# Nanobody mutations against a DUF2237 domain-containing protein

The target was a DUF2237 domain-containing protein, possibly a single domain of it. The binder, a nanobody, was modelled on a site formed by helices and loops near the C-terminus of this sequence.

Target sequence: MPQVESQLKNVLGEPLQICCTAPMTGFYRNGKCETGAQDRGVHVVCAEVTSEFLAFTKSRGNDLSTPTFSFPGLKPGDRWCLCVSRWQEALEAGVAPPIILAATHEATLKSVSLEVLKEYAI

Starting nanobody: ELQLVESGGGLVQAGGSLTVSCAASGFTSVIPKMGWSRQAPGKERELVAMINVFGRTNYADTVEGRFTISRDNAKNTLYLQMNSLKPEDTAMYYCVARVPRLRGGKIVPYEYWGQGTQVTVSG

Predicted structure:
């Protein structure tokens, strides 16, 4: 039986911290960048979004800034659990937002080395 | 390919000040981390200062309080303001940049170095 605490580690090997509760983020909408079998997007990167990132990711089909009935839209400075692939896409384009290592899930390490993640940490 | 060119080195008397700079070219986006490393004759390279794209800095103990690293992201230019210089600061000063690169399906760091600029502090 897997232990819940062992599944909730950040990229530093420590307990996963809350990313943001206002707006409430995370695939499970519990404020943490948790992932699981149903999370096809792998929403594991806690990022502080920027205007440049929001505009870029919207242009690539990931509109996080336009308000909808169920989602108020993100503003620059808001923290959000991003899909690892969307963060990587922004990285390749030179507009990756800063990340919070303590709130970024260890699964990110399958795609991006800790050394690179530290270069974007705040 | 990313290229780094340092300038501003020279001869300065102890207690004096000097600014060295590094111009980055041959890349398409903001470099996530840049810094300065130095090597005195017969000594190993020493990390002097690093700065990330968000302005967060880190300094070697030997220079903290005397040196200030800064960057201009619009010009992709890195600076090191060196104050209260001592003869032991005499060294070749290298600009260094770390950029992410995809290797074997994983994003890992890759490091670029300039050719250096000589700083000589006479007593």
């Amino acid at each position: 039986m897997p232990q819940v605490e062992s599944q909730l580690k950040n990229v530093l090997g420590e307990p996963l911290q809350i990313c943001c509760t206002a707006p409430m983020t995370g695939f499970y909408r519990n404020g943490k960048c948790e992932t699981g079998a149903q999370d096809r997007g792998v929403h594991v990167v806690c990022a502080e979004v920027t205007s440049e990132f929001l505009a870029f990711t919207k242009s690539r089909g990931n509109d996080l800034s336009t308000p909808t009935f169920s989602f108020p839209g993100l503003k620059p400075g808001d923290r959000w659990c991003l899909c690892v692939s969307r963060w990587q896409e922004a990285l390749e384009a030179g507009v990756a937002p800063p990340i919070i290592l303590a709130a970024t899930h260890e699964a990110t390490l399958k795609s991006v080395s800790l050394e690179v993640l530290k270069e974007y940490a705040i | 390919e990313l290229q780094l060119v340092e300038s501003g080195g020279g001869l300065v008397q102890a207690g004096g000040s000097l600014t060295v700079s590094c111009a980055a070219s041959g890349f398409t986006s903001v470099i996530p981390k840049m810094g300065w490393s130095r090597q005195a004759p017969g000594k190993e390279r020493e990390l002097v200062a690093m700065i990330n794209v968000f302005g967060r800095t880190n300094y070697a103990d030997t220079v903290e309080g005397r040196f200030t690293i800064s960057r201009d992201n619009a010009k992709n230019t890195l600076y090191l303001q060196m104050n209260s210089l001592k003869p032991e600061d005499t060294a070749m000063y290298y600009c260094v940049a770390r950029v992410p690169r995809l290797r074997g399906g994983k994003i890992v760091p890759y490091e670029y170095w300039g050719q250096g600029t000589q700083v000589t502090v006479s007593g």

Every structure and outcome here reflects a prediction of the interface, not a laboratory measurement. Residues are numbered sequentially along each chain rather than by an antibody scheme.

The target site offered hydrophobic side chains (L91, P98, V112, V116, Y120), acidic ones (E115, E119) and accessible backbone from L109 to S113. The nanobody's CDR3 loop lay along that backbone, while CDR1 and CDR2 gathered around target E119 and Y120. Each trial was compared with its parent, the best design up to that point.

## Trial 1: P100A

Variant P100A was predicted to preserve affinity. In CDR3, the proline had rested against target L91 and V116, whereas alanine reached only V116. The contact with L91 therefore appeared dispensable at this position. The parent was retained.

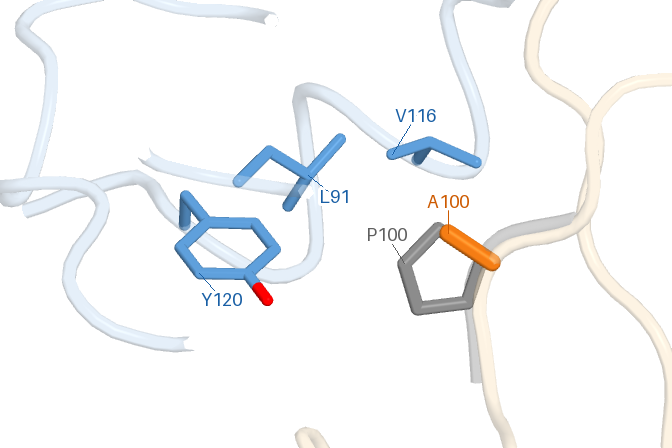
P100A beside target L91, V116 and Y120, with the old side chain in gray, the new one in orange and target residues in blue. These views use one predicted model apiece and draw its polar contacts as dashes; the description keeps to bonds found in a majority of the models.

## Trial 2: R98K+V108M

The R98K+V108M mutant was expected to bind more tightly than the parent. In CDR3, R98 had formed a salt bridge with target E119, which the lysine only grazed. V108 had been at the edge of contact with target S113 and V116, and the longer methionine settled against S113. Binder K106 also gained contact with target S111.

The added packing may have outweighed the lost salt bridge, but neither mutation was tested alone. Both were carried forward.

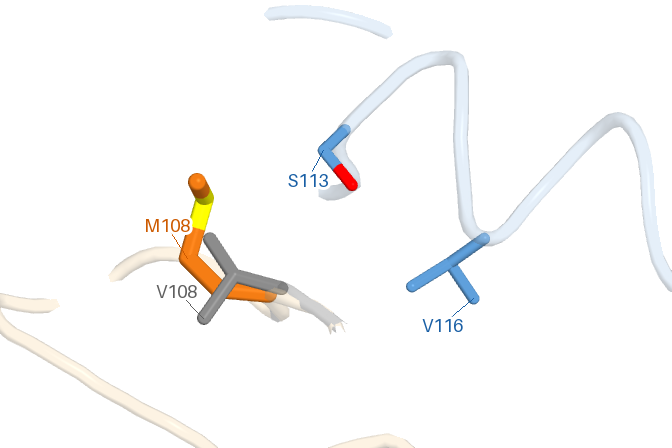
V108M with target S113 and V116.

## Trial 3: P100S

Following P100S, the target was predicted to be bound about as well as by the parent. Like alanine, serine kept the contact with target V116 and gave up L91. This suggested that CDR3 could do without the rigid proline ring here and could accept a small polar group. The mutation was not kept.

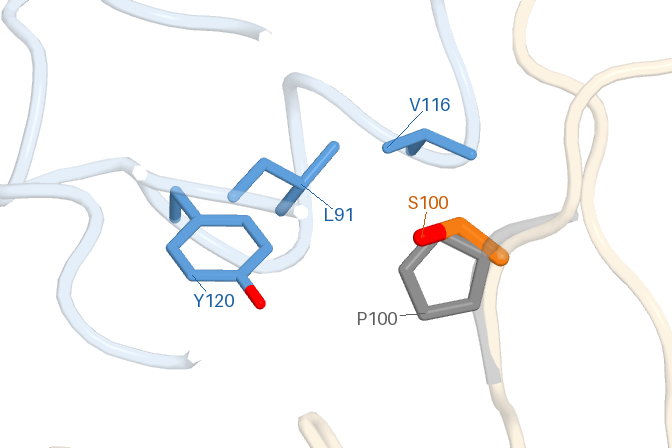
P100S with target L91, V116 and Y120.

## Trial 4: F54L

When the binder carried F54L, its computed affinity rose sharply. The CDR2 phenylalanine had lain against target P97, P98 and Y120. Leucine kept P98 and Y120, and binder P32 gained contact with target E119.

A smaller, still hydrophobic side chain may have fitted this surface better and let CDR1 settle closer, although the contacts alone did not explain the size of the gain. F54L joined the parent.

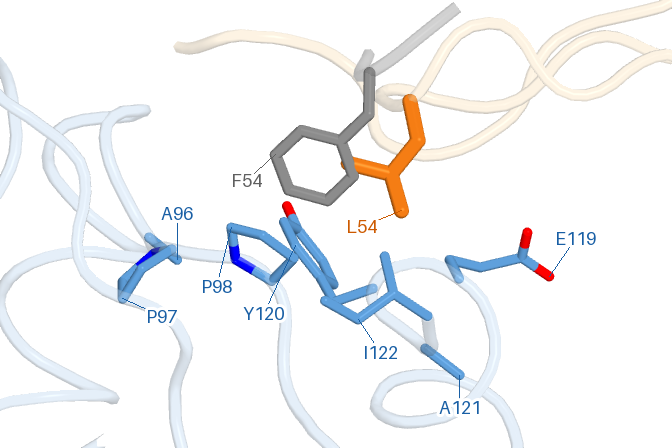
F54L among target residues including P97, P98, Y120 and I122.

## Trial 5: K33N+P109Y

The model estimated that K33N+P109Y greatly diminished binding. In CDR1, K33 had formed a salt bridge with target E119, which the neutral asparagine replaced with a hydrogen bond. In CDR3, tyrosine kept the proline's contacts with target E115 and V116 and extended to E119. Binder P32 lost contact with target E119 and Y120, and a hydrogen bond from the backbone of binder I107 to target S113 disappeared.

The missing charge, crowding by the tyrosine, or both could have been responsible. The pair was discarded.

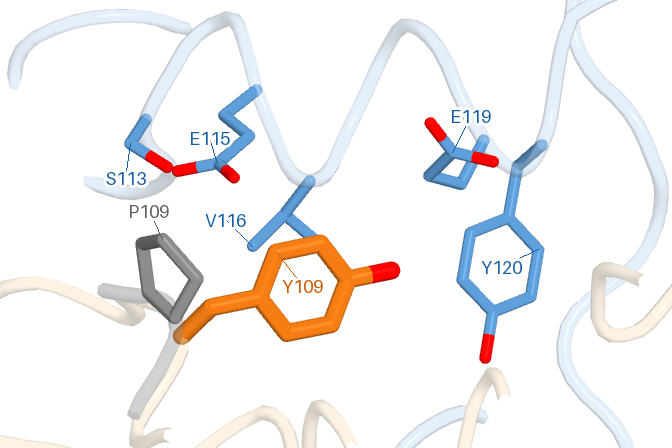
P109Y with target S113, E115, V116, E119 and Y120.

## Trial 6: P32R+G105S

The affinity prediction for P32R+G105S was a steep decline from the parent. In CDR1, arginine kept the proline's contacts with target E119 and Y120 and added a hydrogen bond to the E119 backbone. Position 105 in CDR3 only brushed target K110 and S111, as either glycine or serine.

The losses appeared in CDR2: N52 lost its hydrogen bond to the backbone of target E119, V53 left target Y120, and L54 left target P98. The long arginine may have displaced that loop, though an effect of replacing the flexible glycine could not be excluded. Neither mutation was kept.

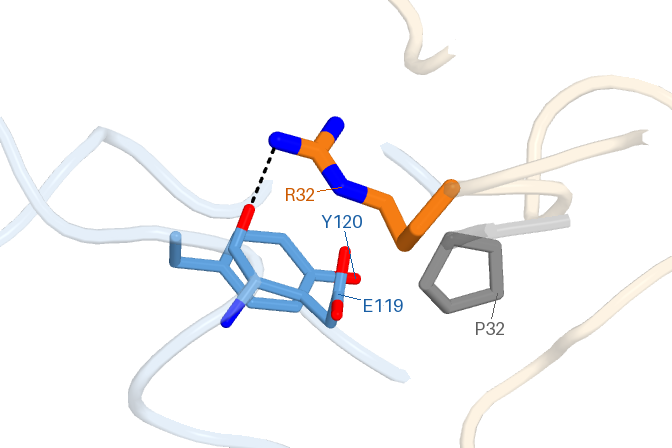
P32R with target E119 and Y120.

## Trial 7: R103V

Variant R103V was modelled as affinity-preserving. Neither side chain at this CDR3 position made lasting contact with the target. Binder P100 lost target V116 and binder I107 lost target L91, apparently at little cost. The parent stayed unchanged.

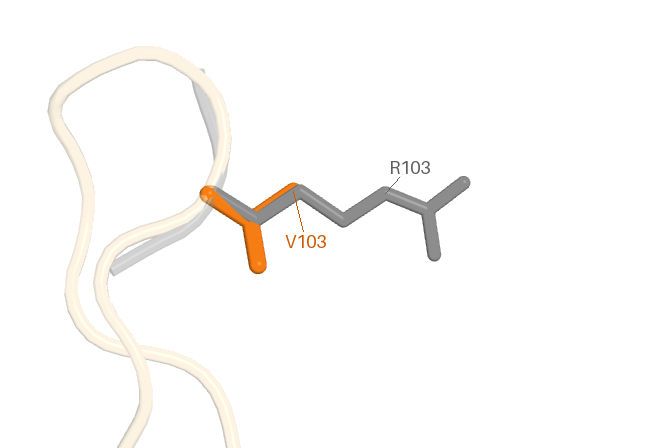
R103V, with no target residue near enough to be drawn.

## Trial 8: K106R

The K106R mutant was expected to bind much as the parent did. Both CDR3 residues hydrogen-bonded to the backbone of target L109 and lay against S111 and S113. Arginine exchanged target V112 for K110, and binder P100 lost target V116. Either long, basic side chain seemed able to supply the hydrogen bond, and lysine was retained.

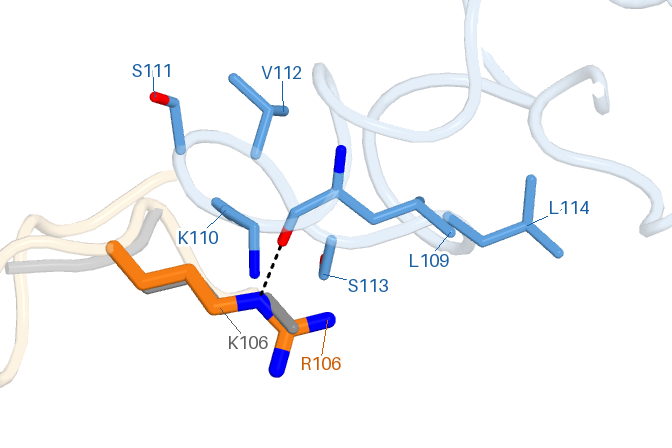
K106R alongside target residues L109 to L114.

## Trial 9: K33R

Following K33R, predicted binding stayed level with the parent. Arginine reproduced the lysine's packing and salt bridge with target E119, suggesting that a positive charge mattered more at this CDR1 position than the group that carried it. K33 remained.

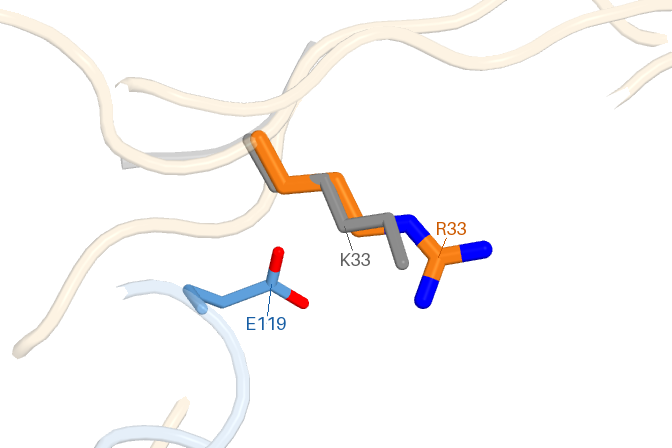
K33R with target E119.

## Trial 10: P32I

With P32I in the binder, computed affinity rose. The CDR1 proline had touched target E119 and Y120, and isoleucine reached V116 as well. Binder V30 gained contact with target L91, while binder P100 lost target V116 and binder I107 lost target L91.

The branched aliphatic side chain probably filled the space between target V116 and Y120 better, with CDR1 taking over some hydrophobic packing from CDR3. P32I was carried forward.

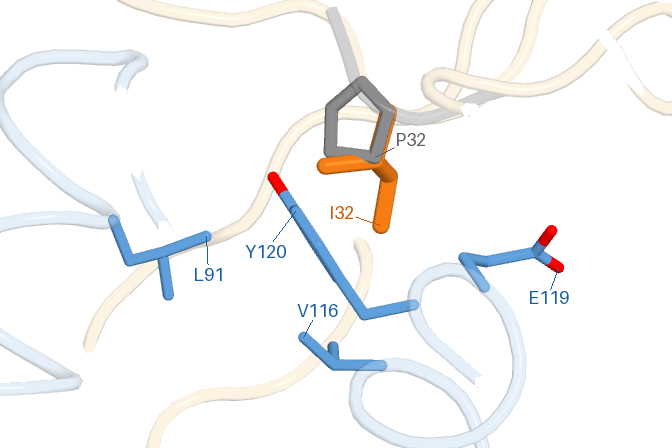
P32I with target L91, V116, E119 and Y120.

## Trial 11: K106R+M108V

The model estimated that K106R+M108V left binding essentially unchanged. Arginine again held the backbone of target L109 and traded V112 for K110. Restoring valine at binder position 108 loosened the packing against target S113, while binder I107 regained target L91.

Since K106R alone had been neutral earlier, the methionine appeared unnecessary in this background. The parent was retained.

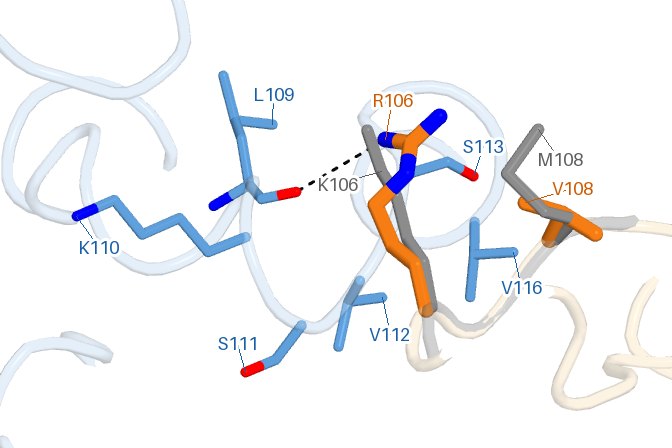
K106R+M108V with target residues L109 to S113 and V116.

## Trial 12: S29Y

The affinity prediction for S29Y showed no real departure from the parent. The CDR1 serine had only skimmed target E92, and the larger tyrosine found no stable partner. Binder P100 regained target V116 without evident benefit. The mutation was not adopted.

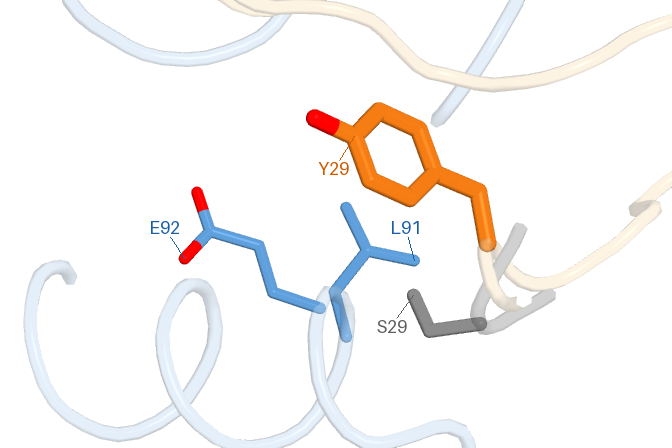
S29Y with target L91 and E92.

## Trial 13: I32W

Variant I32W was predicted to lower affinity severely. Tryptophan kept the isoleucine's contacts with target V116 and E119 but lost Y120. Binder V30 separated from target L91 and binder P109 from target V116, although binder I107 regained target L91.

The broad indole ring was probably too bulky for a space that suited isoleucine, so hydrophobicity alone seemed insufficient. I32 stayed.

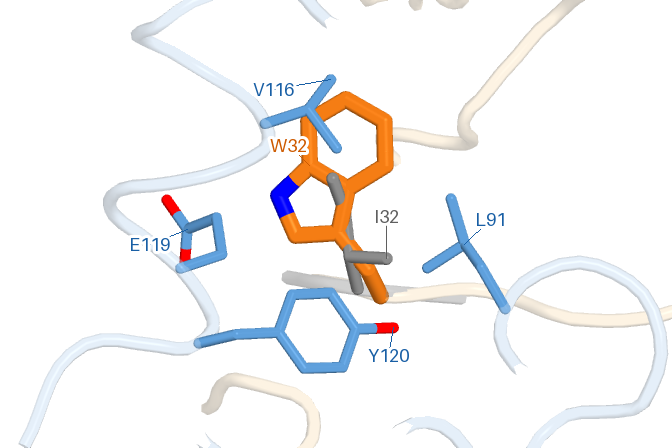
I32W with target L91, V116, E119 and Y120.

## Trial 14: K106R

The K106R mutant, now made alone on the I32 parent, was expected to bind about as tightly as that parent. Arginine preserved the hydrogen bond to the backbone of target L109 and the contacts with S111, V112 and S113, and added K110. Binder V30 lost target L91. The basic residues again looked interchangeable, and lysine was kept.

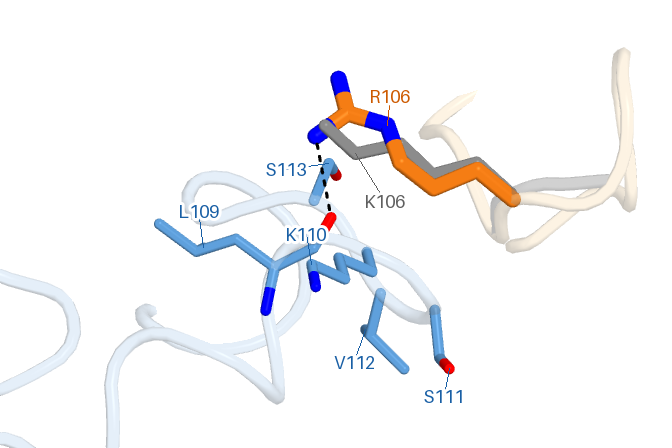
K106R alongside target residues L109 to S113.

## Trial 15: R56K+P109A

Following R56K+P109A, the target was predicted to be bound as well as by the parent. In CDR2, lysine maintained the arginine's hydrogen bond to the backbone of target A121. In CDR3, alanine kept the proline's contact with target E115 but not V116, and binder V30 lost target L91. A conservative swap and a smaller side chain thus appeared tolerable together. Neither was carried forward.

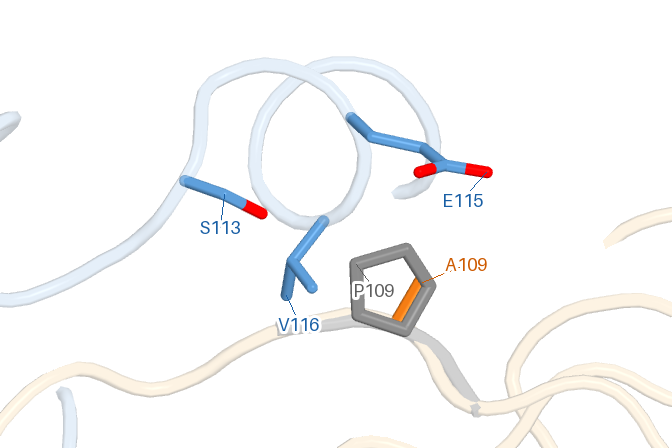
P109A with target S113, E115 and V116.

## Trial 16: N52F

When the binder carried N52F, its computed affinity fell sharply. The CDR2 asparagine had hydrogen-bonded to both the backbone and the side chain of target E119, whereas phenylalanine merely leaned on that residue. Binder R56 also lost its hydrogen bond to the backbone of target A121.

The ring probably covered polar groups without replacing their hydrogen-bond partner. N52 was retained.

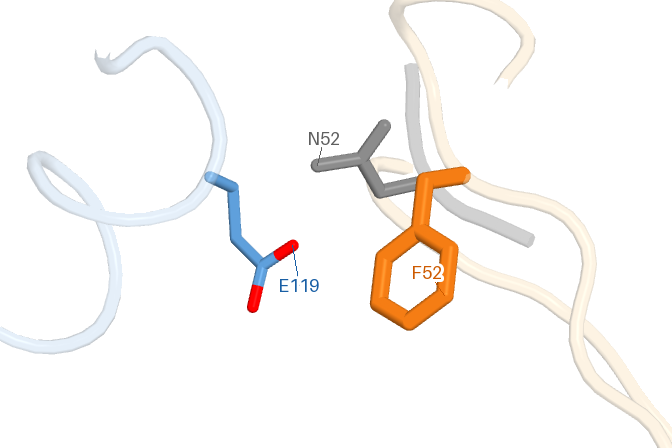
N52F with target E119.

## Final design: P32I+F54L+R98K+V108M

The best design was the one produced in trial 10. It was predicted to bind far better than the starting nanobody, and its interface was modelled with confidence. In this complex, binder K98 formed a salt bridge with target E115.

Final nanobody: ELQLVESGGGLVQAGGSLTVSCAASGFTSVIIKMGWSRQAPGKERELVAMINVLGRTNYADTVEGRFTISRDNAKNTLYLQMNSLKPEDTAMYYCVAKVPRLRGGKIMPYEYWGQGTQVTVSG

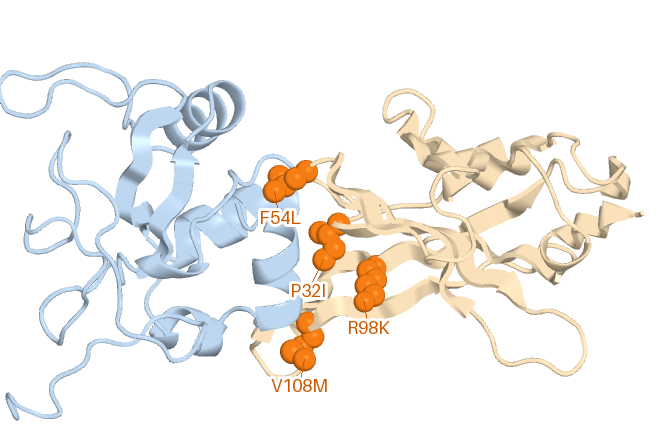
The whole final complex, with the target in pale blue, the binder in pale orange and the side chains that differ from the start as orange spheres.

## What the target wanted from a binder

The predictions favored medium-sized aliphatic side chains around target Y120. Leucine at binder position 54, against target P98 and Y120, gave the largest gain. Isoleucine at binder position 32, spanning target V116 and Y120, gave another.

Around target E119, they favored polar partners: the hydrogen-bonding asparagine at binder position 52 and, probably, a positive charge at 33, where lysine and arginine both served. In CDR3, I107 paired its backbone with target S111 and S113, and either lysine or arginine at binder position 106 held the backbone of target L109. R98K+V108M helped as a pair, though the methionine later seemed dispensable. Binder positions 29, 100 and 103 tolerated the substitutions tried.

The predictions mainly disfavored added bulk near target E119. Tryptophan at binder position 32 and phenylalanine at 52 were each very costly alone. Arginine at 32, asparagine at 33 and tyrosine at 109 also looked best avoided, although each was tested only alongside another mutation.